The starting design was a minibinder of 86 residues, set against a MarR family winged helix-turn-helix transcriptional regulator from Alphaproteobacteria. It met the target mainly through its second and third helices and the loop between them. All structures and outcomes here were computed, so every shift in binding is a prediction and not a laboratory result.

Target sequence: MVPEKQKNPTDLPQNAEDMICFAIYTAGHALNRMYNPLLRKLGLTYPQYITMTMLWQSGEITVGALAERLKLETNTLTPLLKRLEISGHIERRKSNDDARQVYVSVTRKGKEIQKYSSDITRCIIDATGYDVPVLEALVASISQLRDQVTESAEKLRSEG

Starting binder sequence: SDEYEALLAELAAEQGMTPEELENVLDSYAGFPMQLVYDVEDFAEEQGLSPEEAHALGSRFFELIRLYHEENGIKFNPDDYAPLIQ

On binder helix 2, N24 and D27 lay against target R83, while S28 and Y29 met target T45, P47 and Q48. In the following loop, binder A30 touched target P79, and F32 rested on target P47, L72 and L80. Binder helix 3 ran along the target helix bearing Y25, H29, N32 and R33, ending in salt bridges to R33 and R40. Each candidate was made from, and compared with, the best design so far, called the working design.

The first candidate changed D to W at position 42, and predicted affinity was lower. On binder helix 3, the aspartate had formed a hydrogen bond with target H29 and a salt bridge with target R33. Tryptophan still leaned on R33 but made neither bond, which suggests that this site valued a carboxylate over bulk.

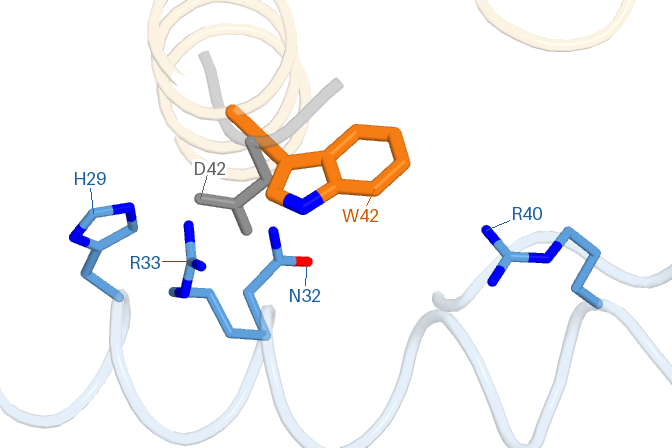
D to W at binder position 42 near target H29, N32, R33 and R40, with the old side chain gray, the new one orange and target residues blue. These views use one predicted model apiece and draw its polar contacts as dashes; the text goes by what most predictions agree on, which may be fewer bonds.

Y to L at position 29, together with L to Q at position 84, left predicted affinity about the same. Binder Y29 on helix 2 had covered target T45 and P47, and L84 on helix 5 had touched target Y25. Neither new residue held a steady contact. The old contacts may have mattered little, or new ones, such as binder V37 against target Y25, may have compensated. The working design stayed as it was.

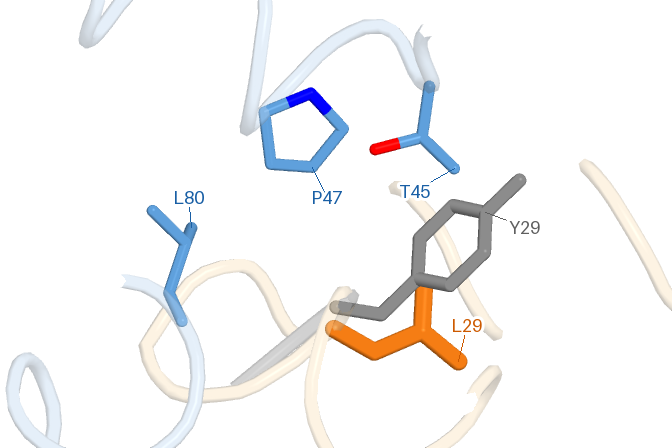
Y to L at binder position 29, with target T45, P47 and L80.

With Q to E at position 35, predicted affinity was essentially unchanged. This residue on binder helix 3 had rested on target Y46 and P47. Glutamate, similar in shape but charged, kept only Y46 and found no salt bridge. It was not adopted.

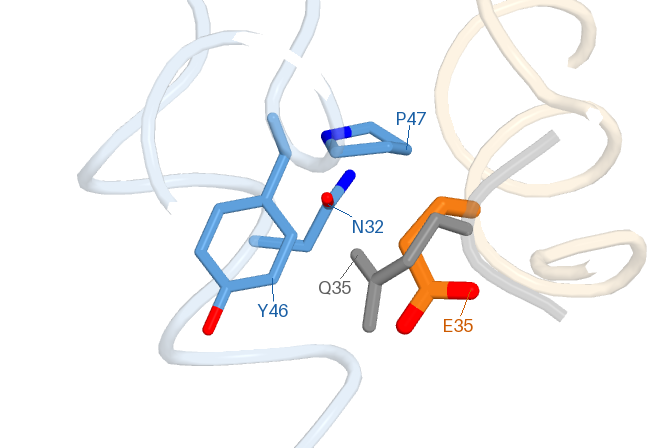
Q to E at binder position 35, beside target N32, Y46 and P47.

The next candidate combined N to D at position 24 with N to D at position 77, and predicted affinity held level. On binder helix 2, the hydrogen bond from N24 to target R83 became a salt bridge, while loop position 77 had no steady contact in either form. An exposed charge pair competes with water, which may explain why the exchange earned no place in the working design.

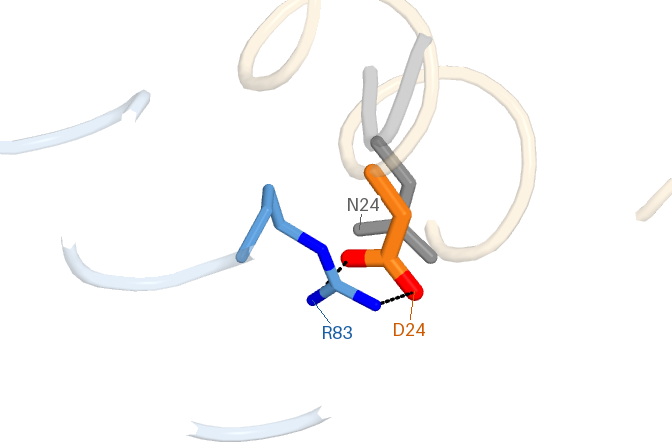
N to D at binder position 24, next to target R83.

S to L at position 28 and M to Y at position 34 gave a far lower predicted affinity. Binder S28 on helix 2 had made hydrogen bonds with target T45 and Q48, the former involving backbone, whereas M34 on helix 3 only grazed target Y25. The candidate could not be placed reliably on the target, so its contacts were unknown. Leucine may have crowded a tight polar site, but the tyrosine could also have been responsible.

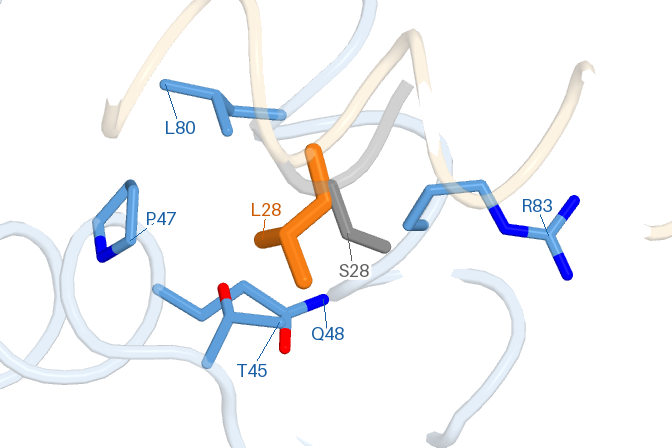
S to L at binder position 28, overlaid on the earlier design's pose, with target T45, P47, Q48, L80 and R83.

Predicted affinity was higher after V to I at position 25 and Y to W at position 38. Binder position 25, on helix 2, had no steady target contact before or after. On helix 3, tryptophan kept the tyrosine's packing against target Y25, G28, H29 and N32 and added a hydrogen bond to Y25. Glycine leaves room on a helix surface, and the broader ring plausibly filled the space over G28 better, although its effect was not isolated. Both replacements entered the working design.

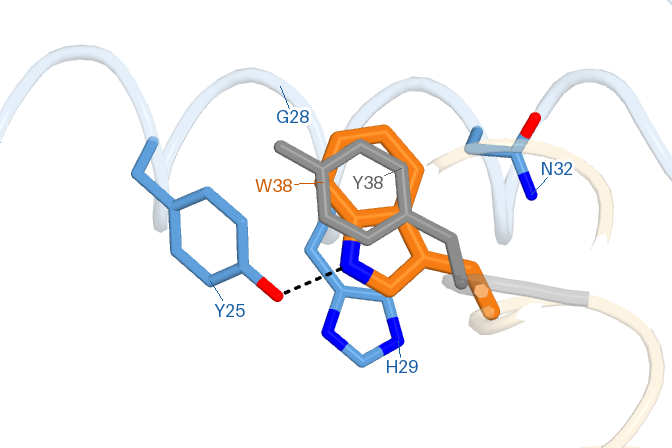
Y to W at binder position 38, among target Y25, G28, H29 and N32.

A to N at position 30, paired with E to P at position 46, made predicted affinity much lower. In the binder loop, asparagine kept the alanine's contact with target P79 and also reached target T76, forming a hydrogen bond to its backbone. Proline gave up the salt bridge from binder E46 to target R40 and, lacking a backbone NH, may have disturbed the end of helix 3. Either replacement could have caused the drop.

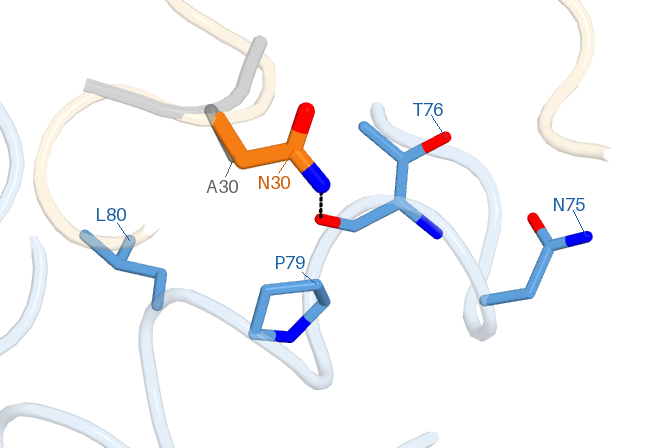
A to N at binder position 30, with target N75, T76, P79 and L80.

Y to R at position 29 and L to M at position 84 produced no clear change in predicted affinity, and neither was kept. Arginine retained the tyrosine's contact with target T45 but not P47, and methionine lost the leucine's contact with target Y25. As with the earlier pair at these binder positions, the result suggested that both were tolerant.

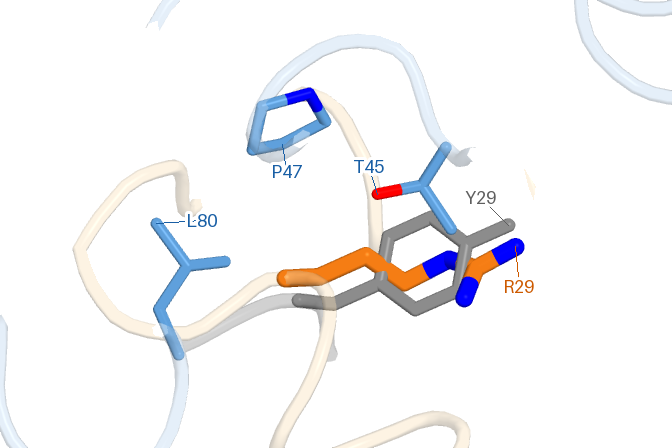
Y to R at binder position 29, near target T45, P47 and L80.

For D to E at position 27, predicted affinity came out lower. The longer acid on binder helix 2 kept the contacts with target P79, K82 and R83, adding a salt bridge to R83 and a backbone hydrogen bond with L80. Elsewhere, hydrogen bonds from binder S28 to target T45 and from binder G73 to target N75 disappeared. The extra methylene may have shifted the binder slightly, though the contacts did not clearly explain the loss.

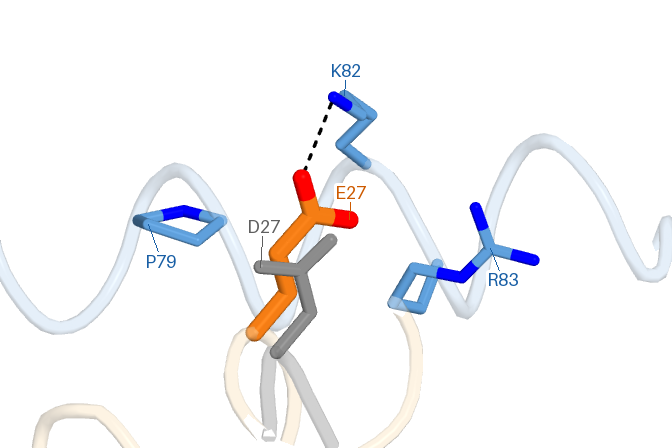
D to E at binder position 27, facing target P79, K82 and R83.

A candidate carrying W to N at position 38 and G to Y at position 73 had far lower predicted affinity. Of the tryptophan's partners, target Y25, G28, H29 and N32, the small asparagine reached only H29. Binder loop position 73 kept its backbone hydrogen bond to target N75. Losing the aromatic surface was the likelier cause, although replacing a flexible glycine may also have strained the loop.

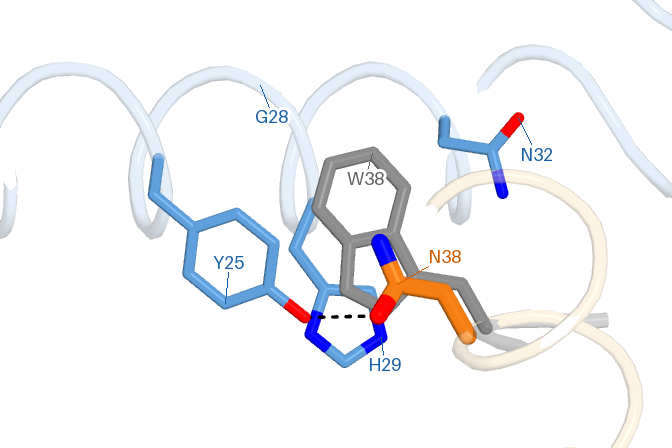
W to N at binder position 38, with target Y25, G28, H29 and N32.

F to L at position 32 and M to L at position 34 led to lower predicted affinity. In the binder loop, leucine stayed on target P47 and touched Y46, but no longer reached L72 or L80 as phenylalanine had. Binder M34, by then resting on target Y25, lost that contact on becoming leucine. Both replacements thinned the hydrophobic packing, so their shares could not be separated.

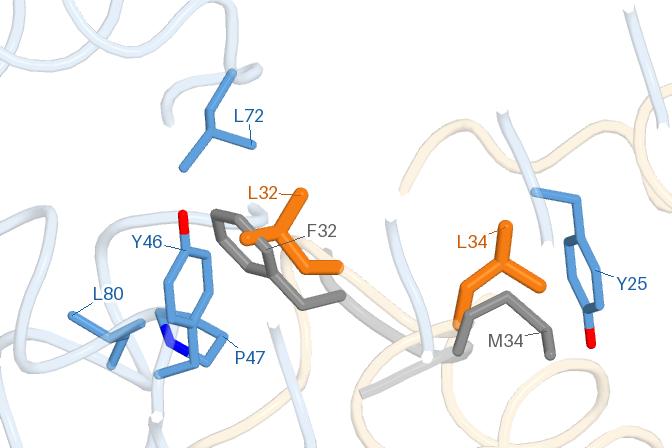
F to L at binder position 32 and M to L at position 34, with target Y25, Y46, P47, L72 and L80.

Q to E at position 35 was then tried on the current working design, and predicted affinity was higher. Both side chains touched only target Y46, so the local contacts offered no explanation. Farther away, binder E23 and D27 gained salt bridges to target R83, and D27 gained a backbone hydrogen bond with L80, while some contacts, including binder E46 with target R40, lapsed. The glutamate was carried forward. Having been neutral before I25 and W38 arrived, it seemed to depend on its background.

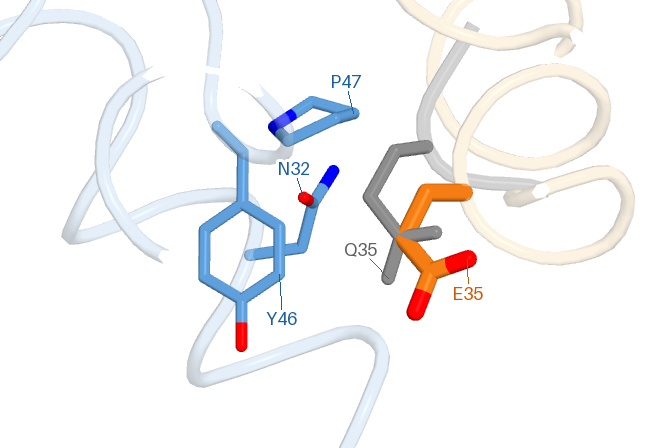
Q to E at binder position 35, with target N32, Y46 and P47.

Predicted affinity was much lower with A to E at position 30 and Y to R at position 68. Binder A30 now lay against target T76, and glutamate touched both T76 and P79. On binder helix 4, Y68 had only brushed target P79, and arginine made no steady contact. The salt bridge from binder E23 to target R83 and the hydrogen bond from binder S28 to target Q48 were lost. As with asparagine, a larger polar residue at position 30 may have fitted poorly, but losing Y68 could also have unsettled the binder's fold.

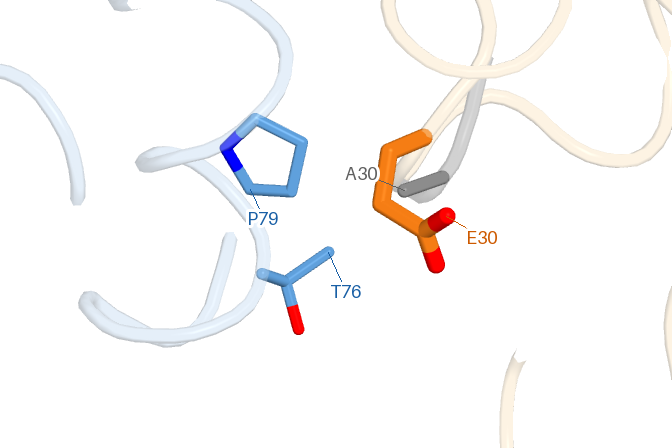
A to E at binder position 30, against target T76 and P79.

D to F at position 39 came with A to D at position 56, and the pair gave higher predicted affinity. Binder D39 on helix 3 had made hydrogen bonds with target N32 and N36, yet phenylalanine had no steady target contact, nor did either residue at position 56 on helix 4. The gain was therefore not explained by the contacts, though those hydrogen bonds appeared dispensable. Both replacements joined the working design.

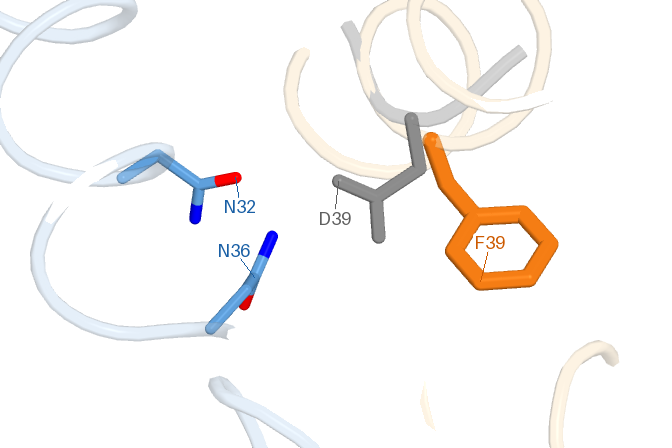
D to F at binder position 39, near target N32 and N36.

I to L at position 25, with F to V at position 32, resulted in lower predicted affinity. Binder position 25 again made no steady target contact. Phenylalanine had spanned target P47 and L72, while valine touched only P47. Like leucine before it, the smaller side chain lost L72, pointing to a need for reach, although neither was tested alone.

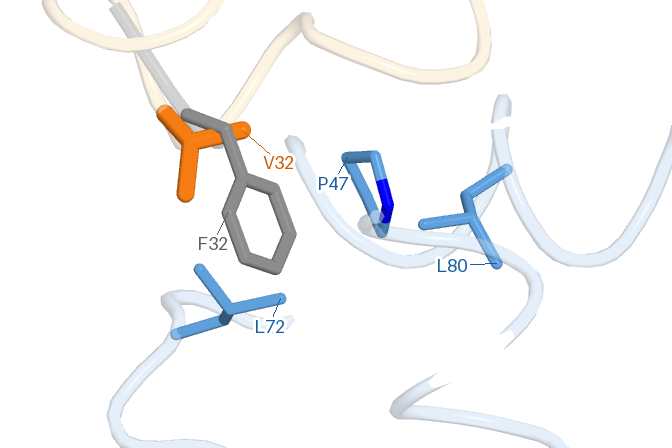
F to V at binder position 32, with target P47, L72 and L80.

The best design overall carried V to I at position 25, Q to E at position 35, Y to W at position 38, D to F at position 39 and A to D at position 56. Its predicted affinity was far higher than that of the start, and its interface was modelled with confidence.

Final binder sequence: SDEYEALLAELAAEQGMTPEELENILDSYAGFPMELVWFVEDFAEEQGLSPEEAHDLGSRFFELIRLYHEENGIKFNPDDYAPLIQ

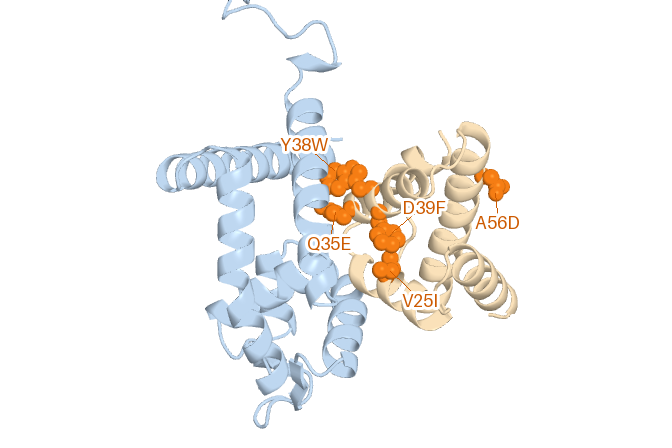
The whole final complex, with the target pale blue, the binder pale orange and side chains that differ from the start as orange spheres.

Taken together, the predictions favored large aromatics at two binder positions: tryptophan at 38, over target Y25, G28, H29 and N32, and phenylalanine at 32, across target P47 and L72. They favored aspartate at binder position 42, facing target H29 and R33, and aspartate over glutamate at 27, beside target R83. Glutamate at binder position 35 helped only in the later background, while positions 29 and 84 tolerated the changes tried. On the less certain evidence of paired replacements, they also favored a small polar residue at binder position 28, against target T45 and Q48, alanine at 30 and methionine at 34. They argued against shrinking either aromatic, trading the acid at 42 for bulk, putting proline into helix 3, or assuming that an added salt bridge would raise predicted affinity.